The target is an AMP-binding enzyme C-terminal domain-containing protein from Methyloceanibacter: MTAFVETRLTNGTETSAKDISVRGPLVPRGRAHGPAARDADGFVKTGLHGETRNGRLVVSRDPELVYHGGFTIAASELDGLYQAFPEFLDAAAFVLPDPVVGDRIFAAVVPAPSVGVSLAALHDFLAERSVAPYKFPDKLLVVPEIPRDDGGAVLREAILKQV

The starting binder is a nanobody, numbered sequentially along its chain: QVQLVESGGGSVQAGGSLRLSCAASGYTVSDLLVGWFRQAPGKEREGVAALNGRDGKTYYADSVKGRFTVSLDNAKNTVYLQMNSLKPEDTALYYCAAKRLVDDIYPGRDNRLYWGQGTQVTVSA

Predicted structure:
């Protein structure tokens, strides 16, 4: 077994999946305190979650957290920003991870009937309202509806299955 | 919170007319984007028409242009869908839905689309 990276799974407070932390010589050194700080054993939280299945680490991502432009953002905050666009009847954010650039943010939208949609127009709308660029979506996805559970929470993993 | 109550559904023969109403409370319709949706058995829900209460701009699906008209009455805080020249294909459960129009507010959880209960429209051949 090659031990260049050690992993540790710990119970999280917001999901059923465990937090993944890593330690190793190739792991970037963080600050001693604050976000991304190393703990007393030298582990750094990755922001990823996972569990062990059949002896293998299965990595999961909290769909309510977005890592974009070096920031952590609540996905529900992005929903509200995209929903504000005057010609969208509904909208929600979801992410697809990218190994090079980090999370790719999609704005899933239900536009008013026969309205053409433009990523540039949404970006201009957000910029005019002083929304920081790291909260801008990278892609638009037109969908027939935003799937939600009985409590109204967005079912983010179900959005892409509609297309 | 926005609350919406639809009314005006019923049965009509092809070529007839109906007017649906969507009465809003909690917010004035001039501060809402109001959409009409429909869902026929075995089909996905589809947007039919919408009205921006602030600027009066209206939107229509191609399948209903020229036959359906959306309008508002500020005094009654109500949005109407006038449906003329009805076809059997227009048979569906019709819903109104609304969201707030916000300008300089960072959105919160209350910006989502709120739905009415639906009203049935049935068009006989």
């Amino acid at each position: 077994m090659t031990a260049f990276v050690e992993t540790r799974l710990t119970n999280g407070t917001e999901t059923s999946a465990k937090d993944i932390s890593v330690r190793g010589p190739l792991v970037p050194r963080g600050r001693a305190h604050g976000p991304a700080a190393r703990d007393a054993d030298g582990f750094v939280k990755t922001g990823l979650h996972g569990e062990t299945r059949n002896g293998r680490l299965v990595v999961s991502r909290d769909p309510e957290l977005v890592y974009h432009g070096g920031f952590t953002i609540a996905a529900s905050e992005l929903d509200g920003l995209y929903q504000a666009f005057p010609e969208f009847l509904d909208a929600a954010a979801f992410v697809l991870p990218d190994p090079v650039v980090g999370d790719r943010i999609f704005a899933a939208v239900v536009p008013a009937p026969s309205v053409g949609v433009s990523l540039a127009a949404l970006h201009d709308f957000l910029a005019e309202r002083s929304v920081a660029p790291y909260k801008f979506p990278d892609k638009l996805l037109v969908v027939p509806e935003i799937p939600r559970d009985d409590g109204g929470a967005v079912l983010r993993e179900a959005i892409l299955k509609q297309v | 919170q926005v609350q919406l109550v639809e009314s005006g559904g019923g049965s009509v023969q092809a070529g007839g007319s109906l007017r649906l109403s969507c009465a809003a409370s909690g917010y004035t319709v001039s501060d809402l984007l109001v959409g009409w949706f429909r869902q026929a058995p075995g089909k996905e829900r589809e947007g039919v028409a919408a009205l921006n209460g602030r600027d009066g701009k209206t939107y229509y699906a191609d399948s209903v242009k020229g036959r359906f008209t959306v309008s508002l009455d500020n005094a009654k805080n109500t949005v109407y869908l006038q449906m003329n020249s009805l076809k059997p294909e227009d048979t569906a459960l019709y819903y109104c839905a609304a969201k707030r129009l916000v300008d300089d507010i960072y959105p919160g959880r209350d910006n989502r689309l709120y739905w009415g209960q639906g009203t049935q429209v049935t068009v006989s051949a």

The site centres on target residues Q83 to D90, which run from a helix through a loop into a strand and include the acidic E87 and the hydrophobic L89. The target's V110 to V115 stretch, E145, R148 and G152 also meet the binder. All structures and outcomes here are computed, and none has been measured. Each step mutates the current lead, the best design so far, and is judged against it.

We begin with P107→W and R112→L in the binder's CDR3. P107 grazes target E77 and L81, while R112 hydrogen-bonds to target Q83 and G152 and rests against the like-charged R148. The pair is predicted to make the nanobody bind far worse. W107 settles on target E77, but L112 only brushes Q83. The added hydrophobic bulk may suit these polar surroundings poorly, though neither mutation is tested alone.

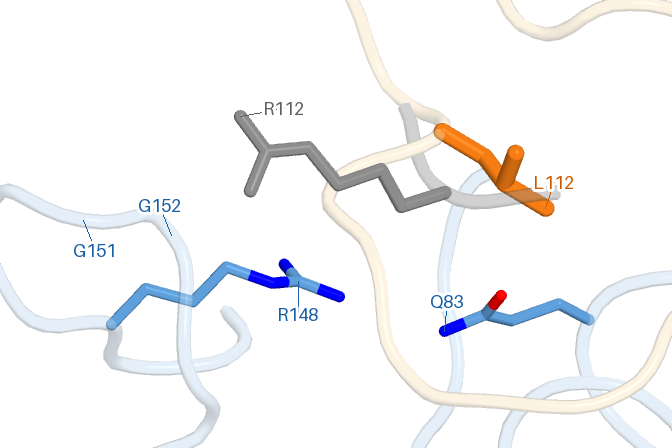
Binder R112→L beside target Q83, R148 and G152, with the old side chain gray, the new one orange and target residues blue. Throughout, dashed lines are the polar contacts of just the one model drawn; the description keeps to bonds found in a majority of the models.

Next come L33→Q in CDR1 and Y106→R in CDR3. L33 lies against target L89, and Y106 has no lasting contact. In this variant, predicted recognition of the target is poorer than in the current lead. Q33 still meets target L89 and adds a hydrogen bond to the P86 backbone, but binder Y59 loses its bond to target E87, and binder K99 stops packing against target F88. A new hydrogen bond may not repay the disturbance to its neighbours.

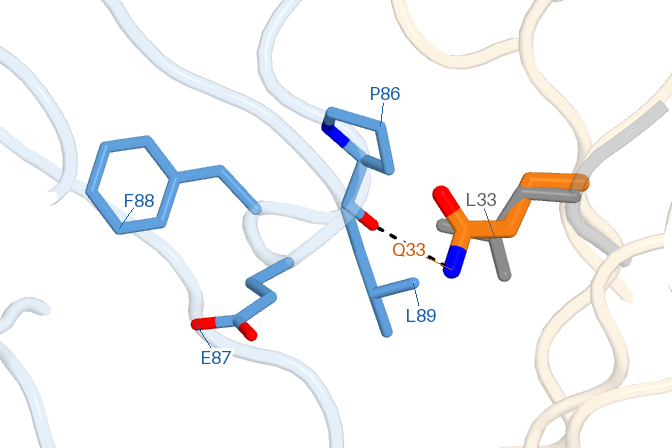
Binder L33→Q beside target P86, E87, F88 and L89.

D55→S in CDR2 and R100→P in CDR3 replace residues that keep no steady hold on the target. In the model, they appear detrimental to binding. Neither replacement gains a contact, and binder K99 loses its packing against target F88. Proline restricts the backbone, so it could be shifting K99 next door.

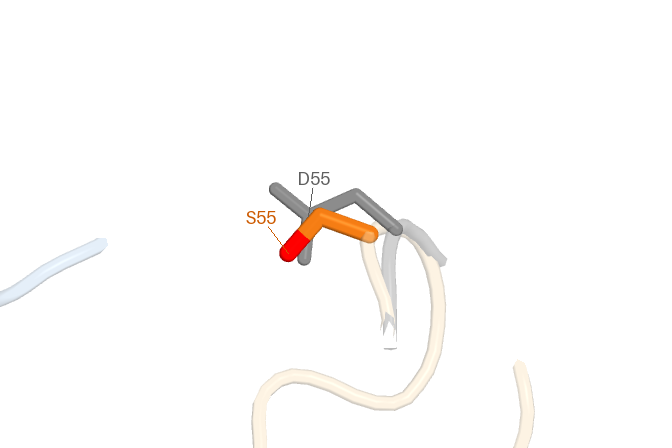
Binder D55→S, with no target residue near enough to draw.

A50→L enlarges a CDR2 residue that just reaches target A112 and P113. Given this mutation, predicted binding drops sharply. The binder can no longer be placed confidently on the target, so there are no new contacts to read. A reasonable inference is that leucine needs more room than this spot offers.

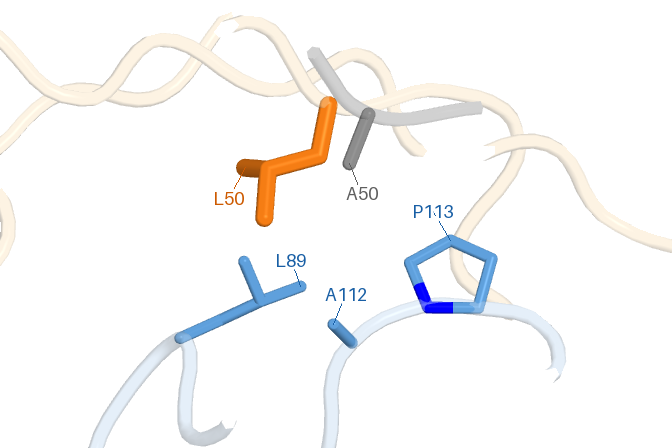
Binder A50→L near target L89, A112 and P113.

The next step pairs D103→E with R112→N. D103 skims target R129, and R112 contacts target Q83, R148 and G152. Computed affinity is roughly maintained, and the current lead stays. E103 behaves like the aspartate, N112 has no stable contact, and binder N111 gains a hydrogen bond to the backbone of target G80. The arginine thus looks replaceable, perhaps because repulsion from target R148 offsets some of what it contributes.

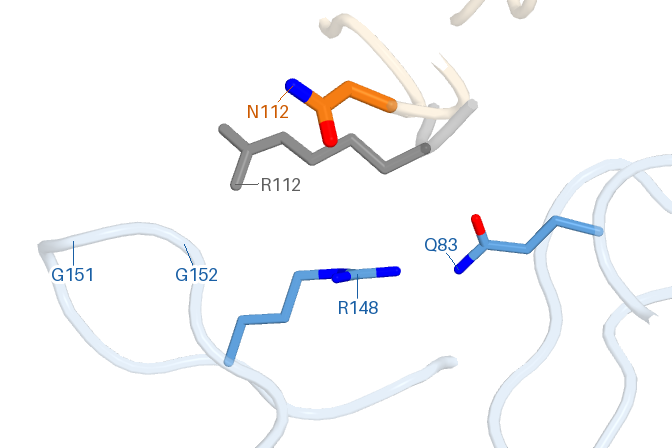
Binder R112→N near target Q83, R148 and G152.

L33→R and R112→G change the leucine lying on target L89 and the arginine beside target R148. Together they are expected to make the nanobody bind much worse. No reliable arrangement of the complex emerges. A charge against target L89 could be costly, as could a glycine loosening CDR3, and this step cannot separate the two.

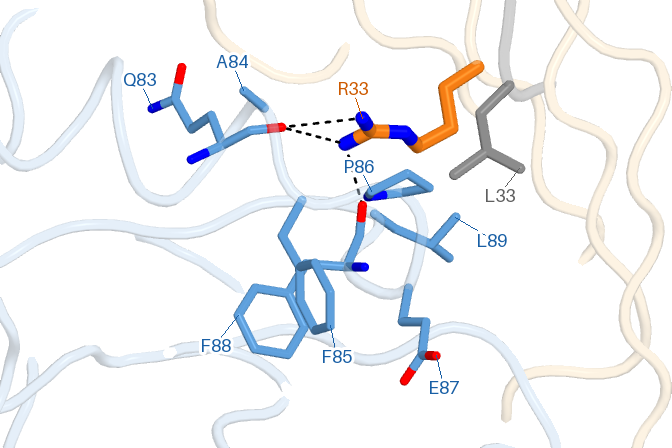
Binder L33→R with target residues Q83 through L89.

Now consider Y59→K and L113→I. In CDR2, Y59 hydrogen-bonds to target E87 and packs against E87, A112 and V115; in CDR3, L113 touches target L89 and D90. Modelled recognition is far poorer in this variant, and its placement is uncertain. Lysine might seem a natural partner for target E87, but it cannot supply the flat ring that covers the neighbouring loop. The branched isoleucine may add its own cost.

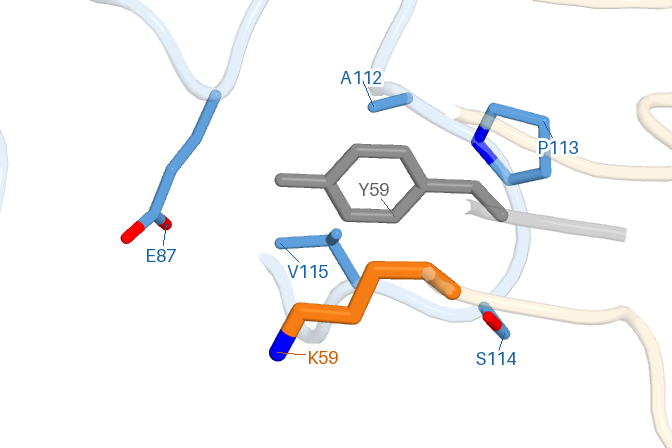
Binder Y59→K beside target E87, A112 and V115.

Y59→R revisits that tyrosine on target E87, together with K99→D in CDR3. K99 hydrogen-bonds to the backbone of target Q83, F85 and F88 and lies along F88 and L89. The combination appears strongly detrimental to predicted binding. The binder adopts a different pose, with R59 on target V101 and D99 forming salt bridges to target R104 and K139. Attractive contacts elsewhere do not seem to make up for those left behind.

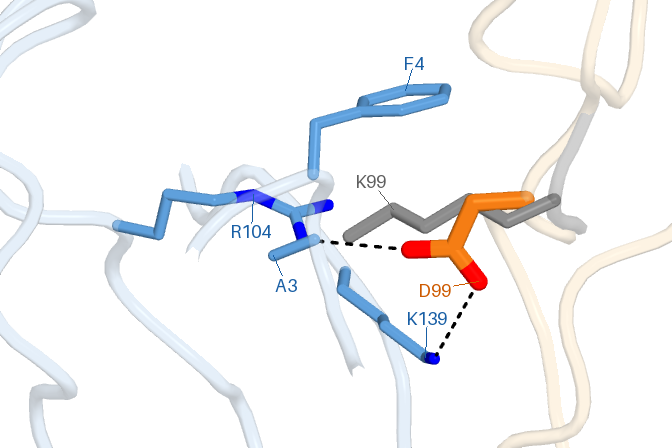
Binder K99→D near target R104 and K139, with the old binder laid onto the new pose.

Y59→L and L113→Y remove the ring beside target E87 and put one where leucine meets target L89 and D90. Computed binding falls steeply, and no trustworthy pose is found. Leucine cannot make the tyrosine's hydrogen bond, and position 113 may not accommodate a ring. Either could account for the loss.

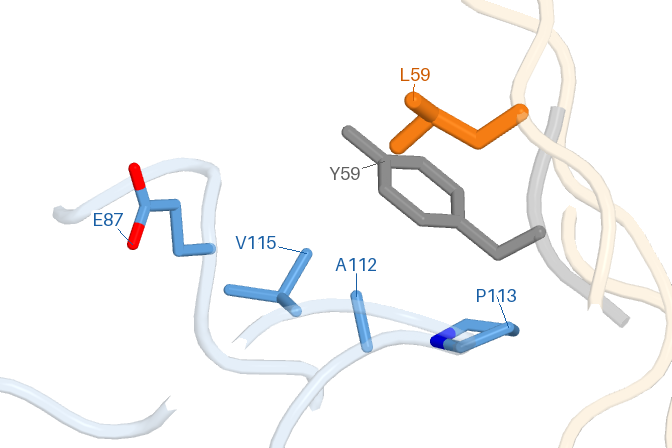
Binder Y59→L beside target E87, A112, P113 and V115.

G35→D and K99→E introduce acids at a CDR1 glycine that grazes target L89 and at the lysine bonded to the target backbone. Predicted affinity decreases greatly relative to the current lead. The model settles on no dependable complex, but chemistry suggests a reason. Backbone carbonyl oxygens accept hydrogen bonds from lysine, and a charged glutamate side chain has none to donate. D35 would also bring charge close to target L89.

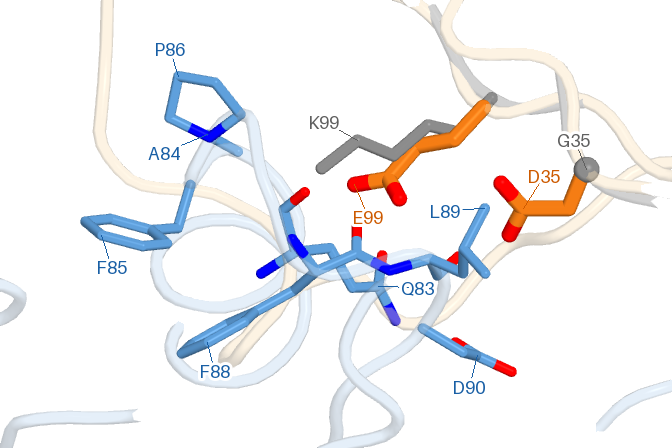
Binder K99→E and G35→D near target Q83, F85, F88 and L89, with the variant laid onto the earlier design's pose.

L113→A trims the side chain touching target L89 and D90. This mutation is predicted to make the nanobody bind better, and the variant becomes the current lead. A113 keeps the contact with target D90 and gives up packing on L89, while binder L33 gains contact with target E87. The smaller residue may let the surfaces settle together more comfortably.

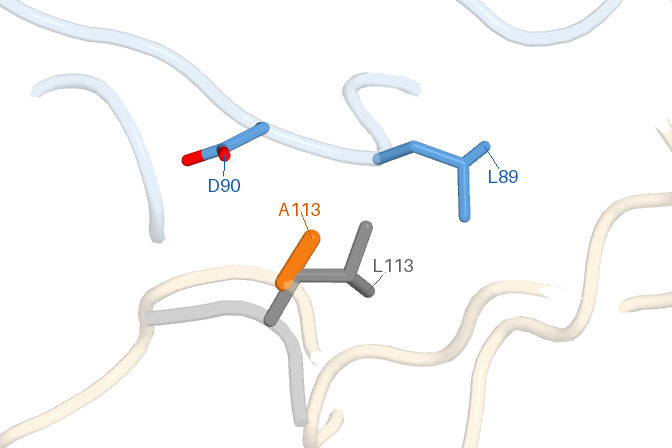
Binder L113→A beside target L89 and D90.

On that background come K99→T and I105→K. K99 still bonds to the target backbone, and I105 in CDR3 rests against target L81, A84, F125 and R129. Predicted recognition is far poorer than in the current lead, with no convincing placement of the binder. Threonine is probably too short to replace the lysine's bonds, and K105 could be repelled by target R129.

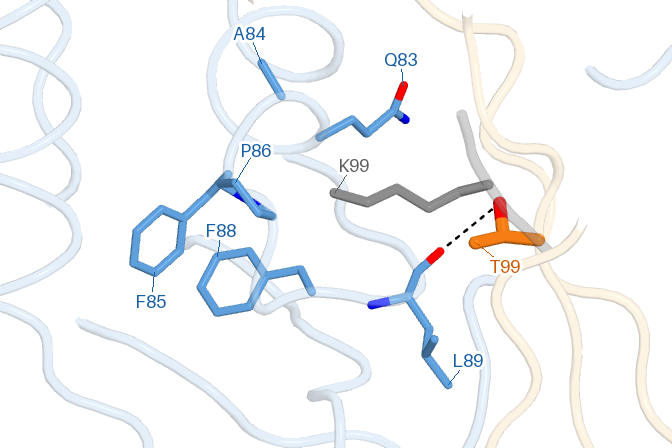
Binder K99→T near target Q83, F85, F88 and L89.

D103→S and R109→S remove opposite charges from CDR3. D103 only skims target R129, and R109 has no regular partner on the target. The pair appears beneficial to computed binding, and both mutations are carried forward. S103 still skims target R129, and S109 just reaches target G80. Such faint contacts do not explain the gain.

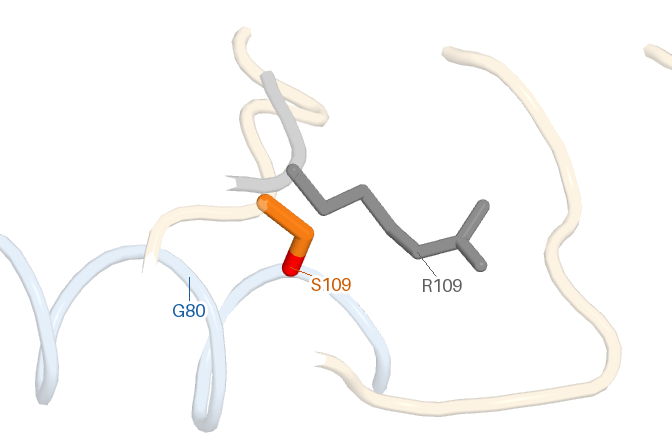
Binder R109→S near target G80.

S103→D and A113→L restore starting residues where serine brushes target R129 and alanine touches target D90. Given these reversions, predicted binding drops a long way. L113 regains target L89 and binder N111 bonds to the target G80 backbone, but binder L33 and V102 lose their packing on target E87 and A84, respectively. This agrees with the earlier preference for alanine at 113, although D103 may share the blame.

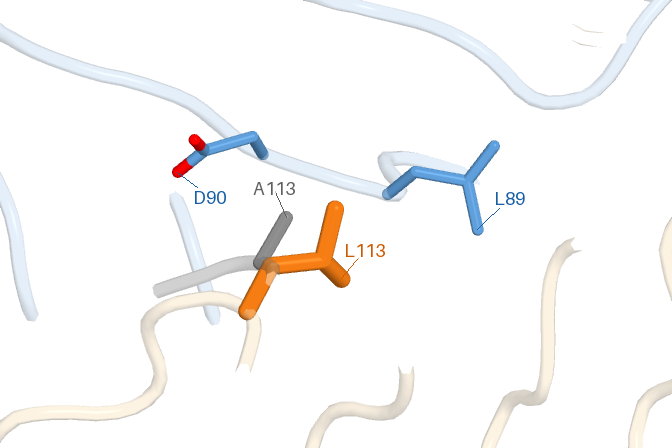
Binder A113→L beside target L89 and D90.

V102→S and I105→E make two hydrophobic CDR3 residues polar. V102 sits on target A84, and I105 on target L81, A84, F125 and R129. Modelled affinity increases, and this variant becomes the current lead. S102 now only grazes target A84 and E105 has no persistent contact, while binder A113 gains a hydrogen bond from its backbone to target D90. Releasing one part of CDR3 may let another seat better, but the credit belongs to the pair.

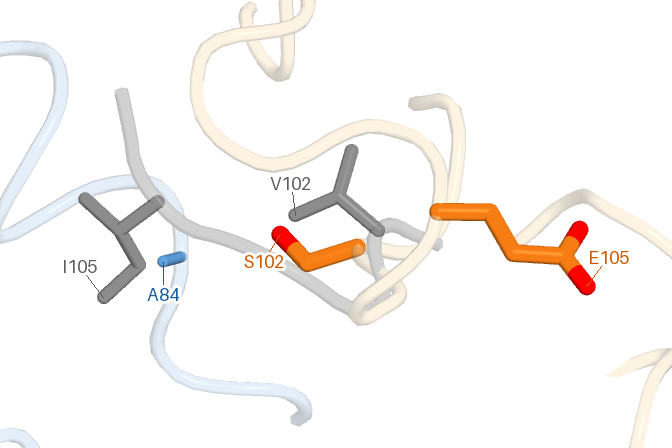
Binder I105→E and V102→S with target A84, the old binder laid onto the new pose.

A97→V and A113→P follow, both in CDR3. A97 lightly touches target L89. A113 packs against target D90 and uses its backbone to hydrogen-bond with D90 and the L89 backbone. The mutations are predicted to make the nanobody bind far worse. V97 packs against target L89 and P113 still meets D90, but the hydrogen bonds at 113 vanish, and binder R112 stops packing against target R148. Proline has no amide hydrogen and constrains the chain, making it a plausible cause.

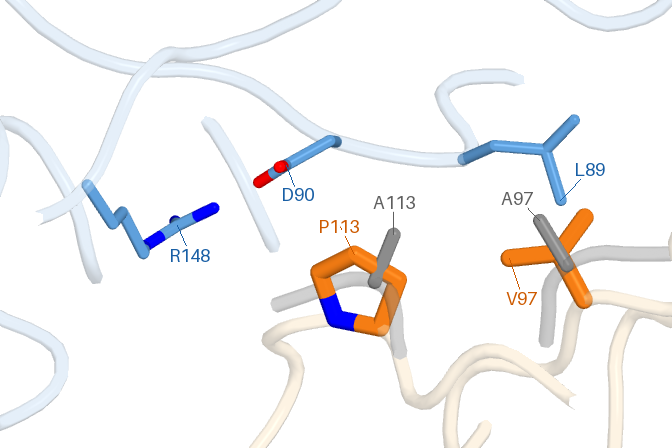
Binder A113→P and A97→V near target L89, D90 and R148.

A50→Y and Y59→F add a ring and remove a hydroxyl in CDR2. A50 just reaches target A112 and P113, while Y59 bonds to target E87 and covers A112, P113 and V115. Computed recognition is much poorer than in the current lead. Y50 packs against target L89, A112 and P113, and binder A97, A113 and W115 also gain packing on target L89. However, F59 keeps only target V115, binder L33 loses its packing, and binder K57 loses its salt bridge to target E87. The extra packing seems a poor trade for the hold on E87.

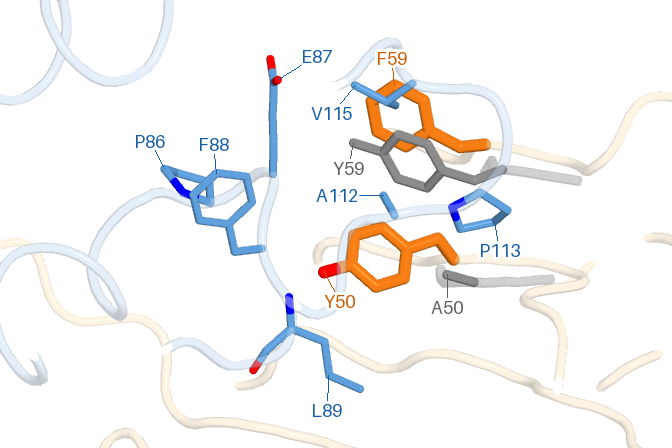
Binder Y59→F and A50→Y among target E87, L89, A112, P113 and V115.

L33→E and N111→D place acids where leucine lies on target E87 and L89 and where asparagine, in CDR3, rests on target Q83. They appear highly detrimental to predicted binding, and the complex cannot be modelled with confidence. A glutamate between a like charge and a hydrophobic side chain is probably unwelcome, though the effect of D111 is not isolated.

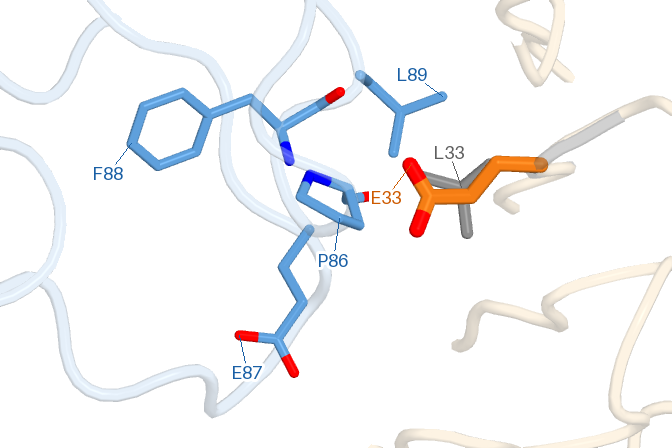
Binder L33→E near target E87 and L89, with the variant laid onto the earlier design's pose.

The best design overall carries V102→S, D103→S, I105→E, R109→S and L113→A. It is predicted to bind far better than the starting nanobody, and its interface is modelled with confidence.

Its sequence is: QVQLVESGGGSVQAGGSLRLSCAASGYTVSDLLVGWFRQAPGKEREGVAALNGRDGKTYYADSVKGRFTVSLDNAKNTVYLQMNSLKPEDTALYYCAAKRLSSDEYPGSDNRAYWGQGTQVTVSA

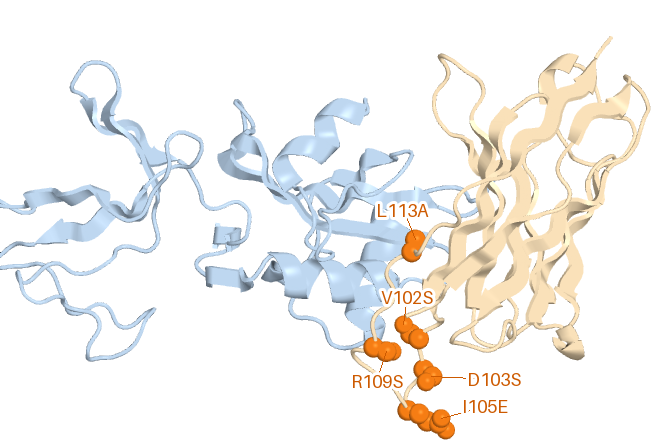
The whole final complex, with the target pale blue, the binder pale orange and the side chains that differ from the start as orange spheres.

The predictions favor a binder that holds the target's Q83 to D90 stretch by both backbone and side chains. That means lysine at binder 99 to donate hydrogen bonds to the target backbone, tyrosine at 59 to bond with target E87 and cover the adjacent loop, and leucine at 33 against target E87 and L89. Every variant altering these residues fares worse, though each also carries another mutation. Binder F37 on target L89 and V110, the binder Y60 backbone bond to target S114, and the salt bridges from binder K57 and R45 to target E87 and E145 also support the modelled interface, but go untested.

The predictions also favor small residues at binder 50 and 113, with the backbone at 113 free to hydrogen-bond to the target strand, and the combination of serines at 102, 103 and 109 with glutamate at 105. They argue against bulk at 50, proline or a large side chain at 113, charge at 33, acid at 99, and extra packing bought at the expense of the contacts with target E87.